# A nanobody against an Acinetobacter FtsK gamma domain

The target is an FtsK gamma domain-containing protein from Acinetobacter. The binder, a nanobody, is modelled against a mostly helical site that mixes charged and hydrophobic side chains.

Target: MQNNEDLLQQAILFVQEVEHISVSSLQRKFLIGYQQANKLLECLIEDKICAVDFTPHYGHLVYKQGVSDAKNT

Starting nanobody: EVQLVESGGGLVQAGGFLRLSCELRGSTFSVDDVAWFRQAPGKEREFVAGMDGFIPTAEFVKGRFTISRDNAKSTVYLQMSSLKPEDTAIYFCARLRGIFATTSPSSYSYWGRGTQVTVSS

Backbone model:
């Protein structure tokens, strides 16, 4: 059952597997249209999960997520 | 650091007019996903109107409230007309967090502190 919270959670997990994301990669992963993927990307940027700037040829840099029971360096 | 700031509330007579403002700060994105909610004392927060046209305005305010925007100011407005005492509430704006249209407050984030609207008879 899709809702906004489930989709966002899946997106956050997905982006941890890659170094960069784009509207295209979100479209392919979630089988959604361009405008929906763009809105999803905006949510990720506003949540500070990835960079607002587009790196040419790579996309938006995914910030390292510190979800851990132990500290990493 | 995304923040929504409401203003323009106040005391108004029944049948009167009021325009609320909601300024989006700390974001480079449009106000497309901004919506207005309201909450009367002791009641649940309820959807009023959304900037994105995929969500229709709430039935209880149909024809009386109009939502609009000024992109240069990153601001959304709620133009309120034919105000009734039952419109008395704190009015909040918030931004949809997600892609699926909904009137559920649980899908919205960056809630402002609200602005009080009081309609006297």

Numbering runs sequentially along each chain and follows no antibody scheme. Every structure and binding outcome here is computed, not measured.

At the start, the binder's CDR3 loop places Ile99 and Phe100 around target Asn4 and Leu7, while its arginines reach target Glu42, Glu46 and Asp47. Each trial mutates the working design, meaning the best binder so far.

## CDR3 and the target's N-terminus

Does T28N+F100A disrupt association with the target?

Prediction: Yes, severely, and no reliable pose emerges. Binder Phe100 packs against target Gln2, Asn3, Asn4 and Leu7, a surface alanine is too small to cover. That probably matters more than changing CDR1's Thr28, which only grazes target Val52.

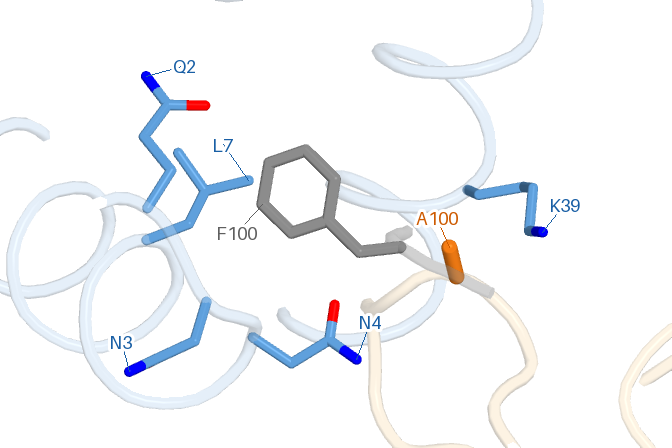
F100A overlaid on the earlier pose near target Gln2, Asn3, Asn4 and Leu7, with the old side chain gray, the new one orange and target residues blue. These views use one predicted model apiece and draw its polar contacts as dashes; the text counts only contacts that most of the models share.

How does binding fare with R97T+F100W+S107L?

Prediction: It is greatly impaired, with no dependable pose. These CDR3 changes remove Arg97's salt bridge to target Asp47 and Ser107's hydrogen bond to target Asn4, and enlarge the ring at 100. Any could be responsible.

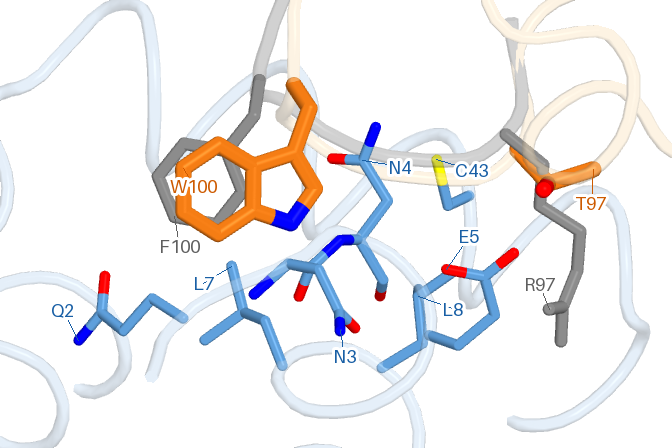
F100W and R97T overlaid on the earlier pose near target Asn4, Leu7 and Leu8.

Would F54S+F100V make the binder hold on more firmly?

Prediction: No, far less firmly, and its placement becomes uncertain. Phe54 in CDR2 has no steady contact, so suspicion falls on Val100, which lacks the reach of a ring.

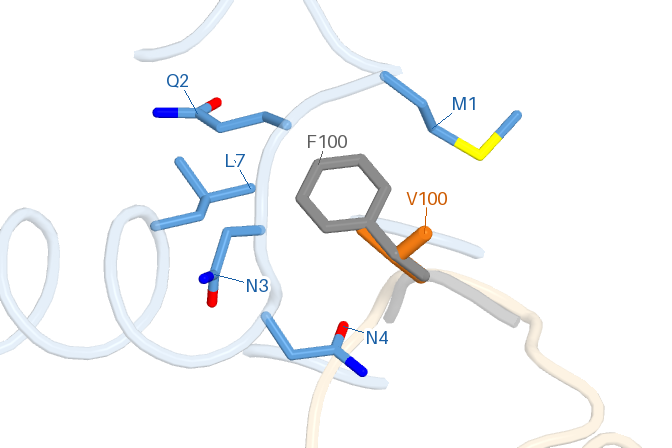
F100V beside target Gln2, Asn3, Asn4 and Leu7.

## CDR1 and the charged helix

If I introduce T28V+D33A+R97S, does binding go down?

Prediction: Yes, it drops sharply, leaving no convincing pose. Besides altering peripheral Thr28, this removes two salt bridges: binder Asp33 to target Lys39, and binder Arg97 to target Asp47. Small neutral replacements can supply neither.

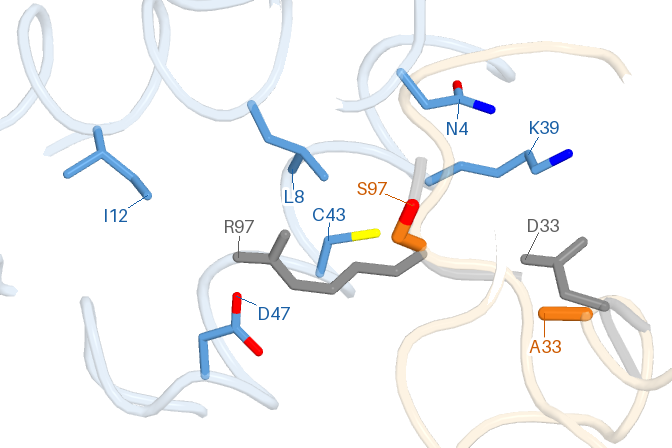
R97S and D33A overlaid on the earlier pose near target Leu8, Lys39 and Asp47.

Does D33R+F54S+F100Y disrupt the association?

Prediction: No, association is promoted, and this becomes the working design. Binder Arg33 still packs against target Lys39, but trades that salt bridge for bridges to target Glu42 and Glu46. Tyr100 keeps phenylalanine's contacts and Ser54 makes no steady ones, so the better charge match is the likeliest explanation. The gain comes despite lost hydrogen bonds from binder Ser27 and Ser107.

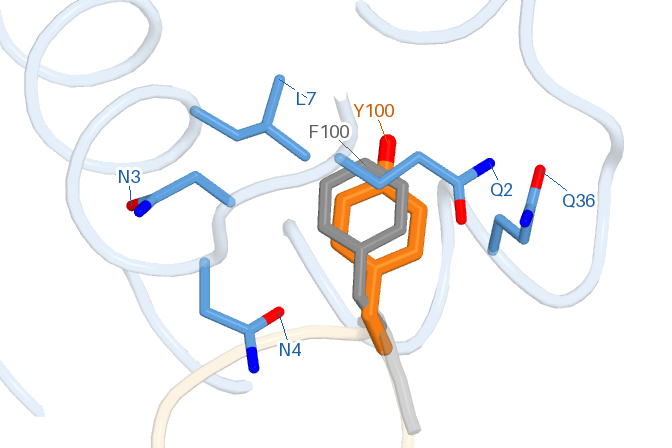
F100Y beside target Gln2, Asn3, Asn4 and Leu7.

What is the binding outcome of F29A+G53S?

Prediction: Binding improves, and both mutations carry forward. Alanine gives up Phe29's packing on target Glu42, Ile45 and Glu46, but neighboring binder Thr28 now packs on Glu42 and hydrogen-bonds to Glu46. Removing the ring may let a polar group settle against these acids. CDR2 position 53 has no steady contact before or after.

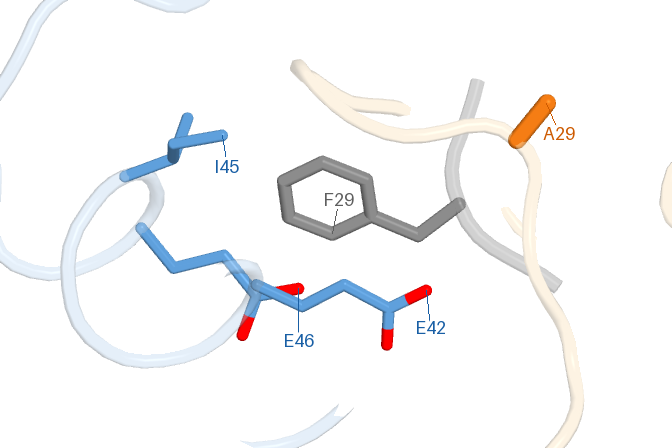
F29A beside target Glu42, Ile45 and Glu46.

## Across the three loops

With S27H+Y100S, would the binder grip more firmly?

Prediction: No, far less firmly, with no trustworthy pose. Binder Ser27 only brushes target Ile45, Lys48 and Val52, whereas Tyr100 covers the target's N-terminal patch. Serine keeps a hydroxyl but loses the ring, probably the greater cost.

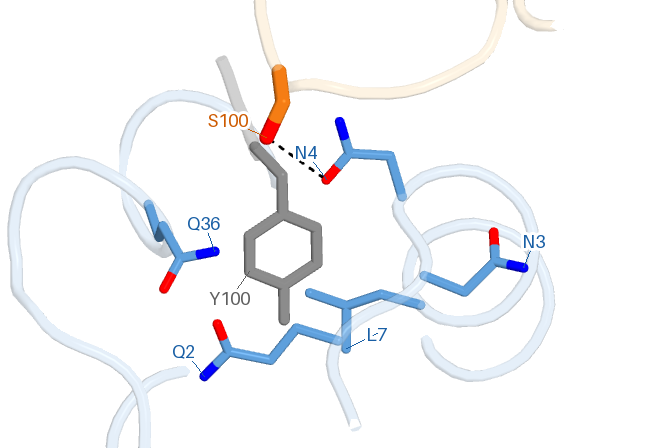
Y100S beside target Gln2, Asn3, Asn4 and Leu7.

If I make D52S+L96N, does binding fall?

Prediction: Yes, steeply, and the complex has no clear arrangement. Binder Asp52 in CDR2 and Leu96 in CDR3 only skim target Lys39 and Asn4, respectively. Such light contacts do not explain the loss.

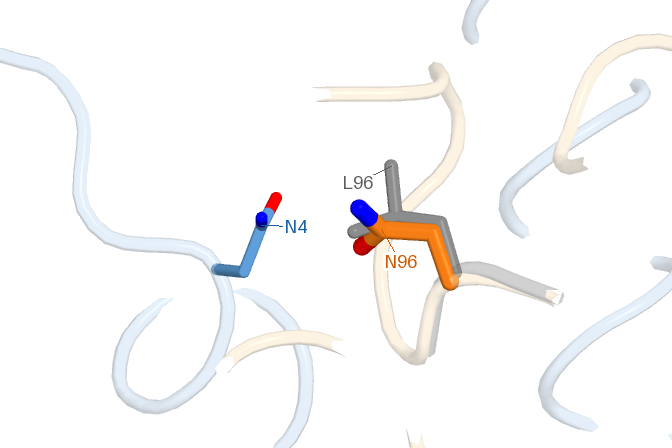
L96N overlaid on the earlier pose near target Asn4.

Does D52Y+L96I disrupt the association?

Prediction: Yes, severely, again without a reliable pose. Even hydrophobic isoleucine at 96 does not rescue a design lacking Asp52. Both trials remove a negative charge near target Lys39, a possible common cause, though Leu96 may also support CDR3's shape.

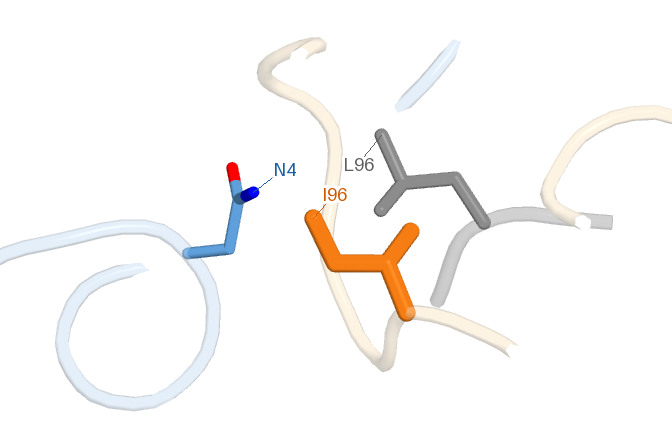
L96I beside target Asn4.

How does A29V+V34M affect binding?

Prediction: Binding improves, giving a new working design. In CDR1, Val29 lightly touches target Glu42, where alanine had no steady contact, and position 34 still has none. Binder Thr28 gains packing on target Glu46. The loop may sit better, though the contacts explain little.

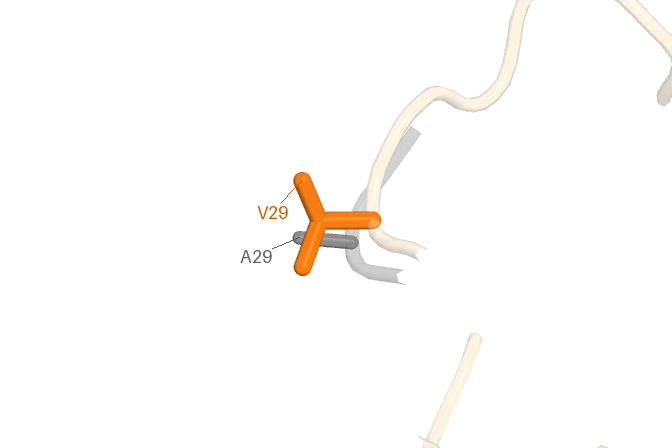
A29V, with no target residue close enough to be drawn.

Would R33H+R95S+G98S give a firmer hold?

Prediction: No, a much weaker one, with no credible pose. Binder Arg33 and Arg95 both bridge to target Glu42 and Glu46, and neither serine nor mostly neutral histidine replaces their charge. Ser98 also adds bulk where glycine lies near target Leu8 and Cys43.

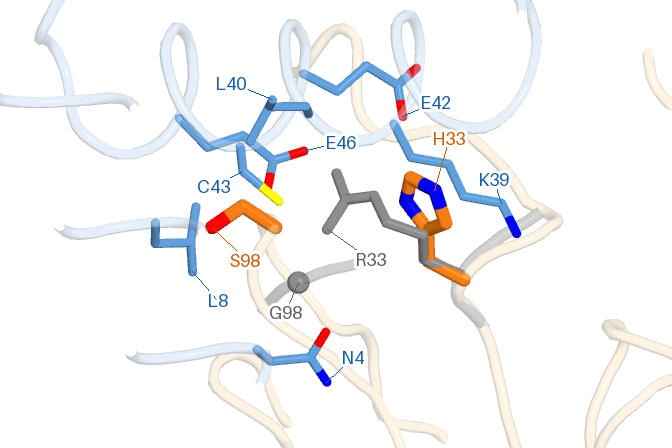
R33H and G98S overlaid on the earlier pose near target Leu8, Glu42, Cys43 and Glu46.

## The CDR3 tip and its charged neighbors

If I introduce S30F+Y100I, does binding go down?

Prediction: Yes, it drops a long way. Phe30 keeps the binder's backbone hydrogen bond to target Glu42 and adds packing there and on target Asn38. Ile100 keeps its backbone bond to target Asn4 but loses target Gln2 and Leu7, suggesting that a branched chain cannot cover what the ring does.

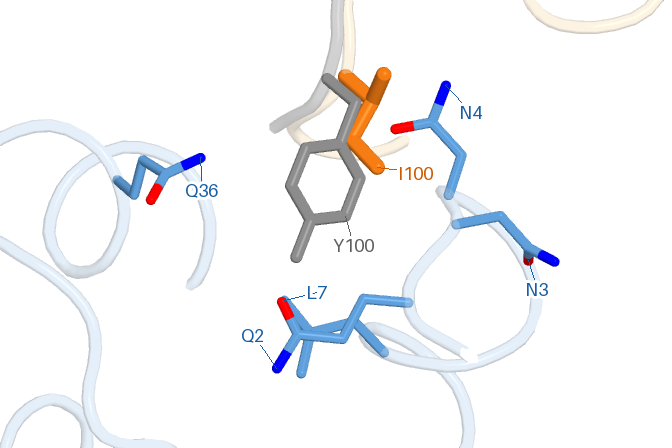
Y100I beside target Gln2, Asn3, Asn4 and Leu7.

Does I99R+Y100K disrupt the association?

Prediction: Yes, severely, and no dependable pose remains. Binder Ile99 nestles among target Leu7, Gln36, Lys39 and Leu40. Replacing it and Tyr100 with positive residues probably mismatches this partly hydrophobic patch.

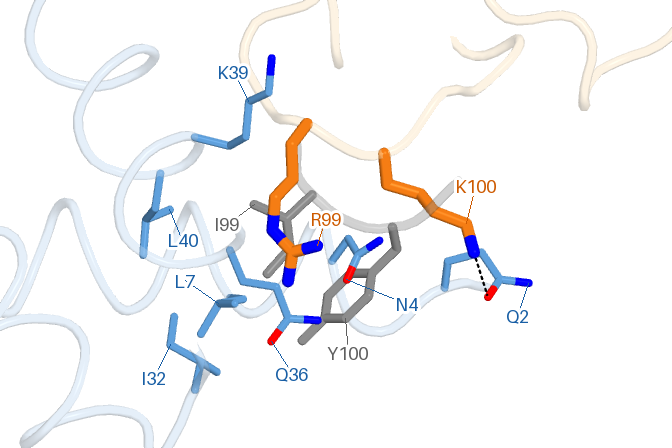
I99R and Y100K beside target Asn4, Leu7, Lys39 and Leu40.

What happens to binding with T28L+Y100L+T102W?

Prediction: It is greatly impaired. Binder Leu28 retains packing only on target Ile45, losing threonine's hydrogen bond to target Glu46. Leu100 contacts only target Asn4, and Trp102 finds no steady partner where threonine grazed that residue. Both CDR1 and CDR3 lose contact, so the cost may be shared.

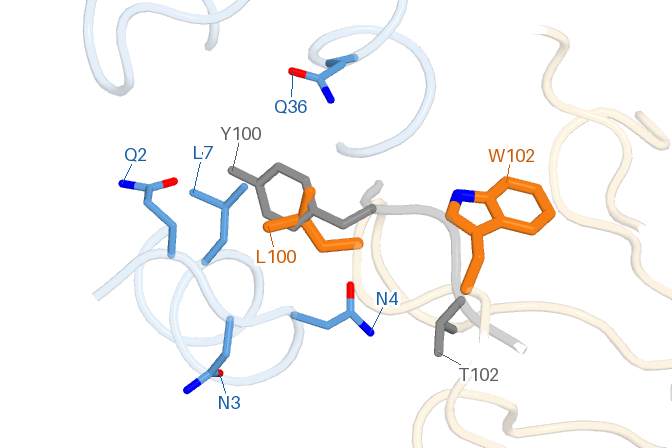
Y100L and T102W near target Gln2, Asn3, Asn4 and Leu7.

Would R33D+Y100F tighten the hold?

Prediction: No, it loosens greatly. Both binder positions revert to their starting residues, and Phe100 keeps tyrosine's contacts. Asp33 regains target Lys39 as a salt-bridge partner, but loses the bridges to target Glu42 and Glu46 and puts negative charge near Glu42. Binder Thr28 also loses packing. This points toward position 33, without isolating it.

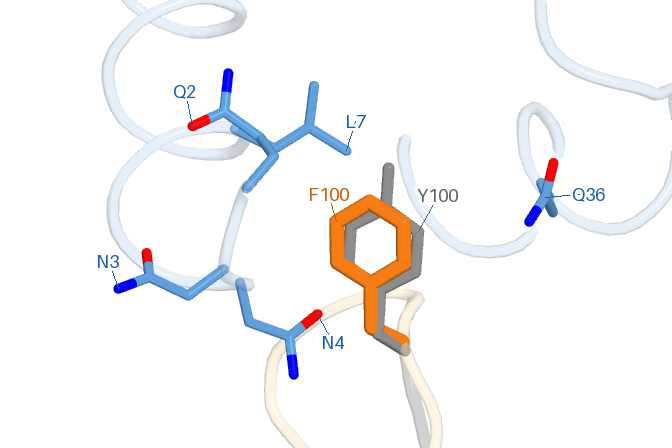
Y100F beside target Gln2, Asn3, Asn4 and Leu7.

If I make S30A+L96S+R97K, does binding fall?

Prediction: Yes, sharply, with no convincing pose. Lysine keeps Arg97's charge but may not reproduce its fit against target Leu8 and Asp47. Binder Ser30 bonds through its backbone, which alanine retains, but losing Leu96 could also be responsible.

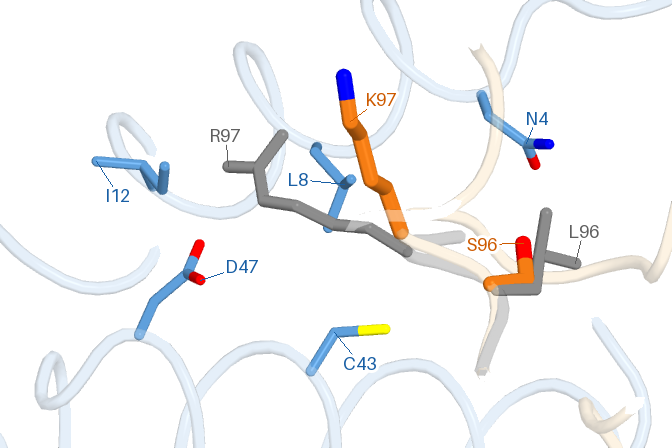
R97K and L96S overlaid on the earlier pose near target Asn4, Leu8 and Asp47.

Does R95G+T102N disrupt the association?

Prediction: Yes, severely, leaving the pose uncertain. Glycine removes binder Arg95's bridges to target Glu42 and Glu46 and may loosen CDR3. Binder Thr102 only skims target Asn4, making it the weaker suspect.

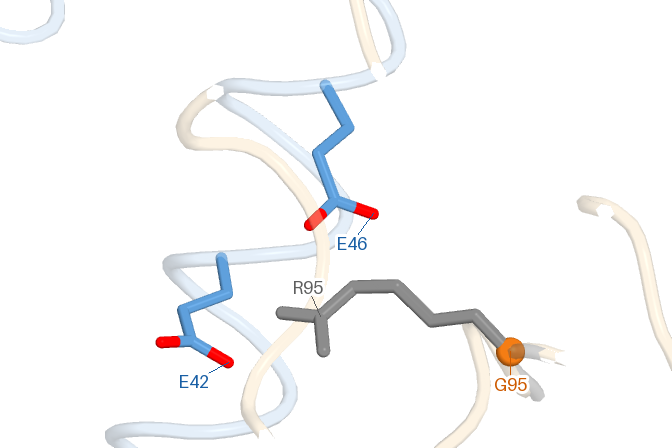
R95G overlaid on the earlier pose near target Glu42 and Glu46.

How does binding fare with T28I+G98R+Y100T?

Prediction: It is greatly impaired, with no reliable pose. The binder loses Thr28's hydroxyl, which bonds to target Glu46, and the ring at 100. Arginine may also crowd the space Gly98 occupies near target Leu8 and Cys43.

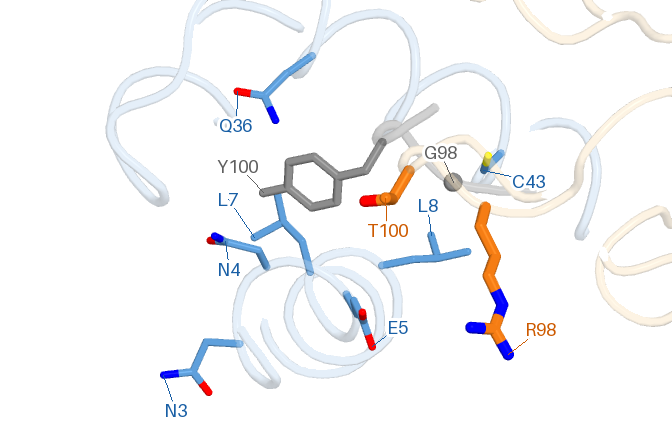
Y100T and G98R near target Asn4, Leu7, Leu8 and Cys43.

## The whole interface

The best design carries A29V+D33R+V34M+G53S+F54S+F100Y, with position 29 counted from alanine, which had replaced the original phenylalanine. It is predicted to bind far better than the start, with a confidently modelled interface.

Final nanobody: EVQLVESGGGLVQAGGFLRLSCELRGSTVSVDRMAWFRQAPGKEREFVAGMDSSIPTAEFVKGRFTISRDNAKSTVYLQMSSLKPEDTAIYFCARLRGIYATTSPSSYSYWGRGTQVTVSS

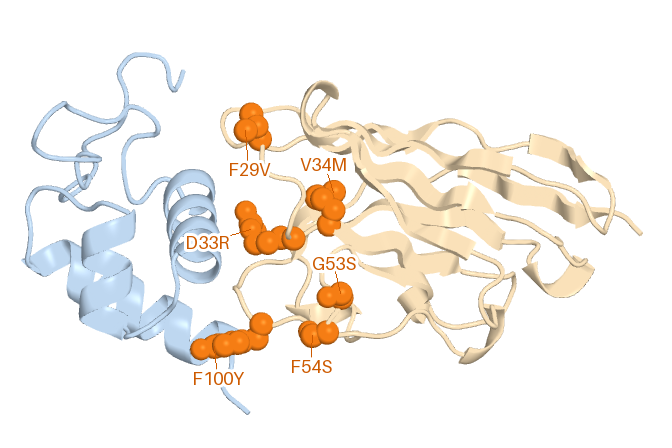
The final complex, with the target pale blue, the binder pale orange and side chains that differ from the start as orange spheres.

Every trial combines mutations, so individual preferences remain inferences. The predictions favor arginines at binder positions 33 and 95 facing target Glu42 and Glu46, and at 97 facing target Asp47. Binder Thr28 adds a hydrogen bond to Glu46, alongside a modest side chain at 29. In the final model, binder Asp52 and Glu1 pair with target Lys39 and Lys48, respectively.

At the target's N-terminal patch, the predictions favor hydrophobic Ile99 and a six-membered aromatic ring at 100, here tyrosine, with both binder residues bonding to target Asn4 through their backbones. They disfavor small, aliphatic or charged replacements at 100, positive charge at 99, an acid at 33 and the loss of any of the three arginines. Binder Leu96 and Gly98 also look best left alone, despite their light contacts.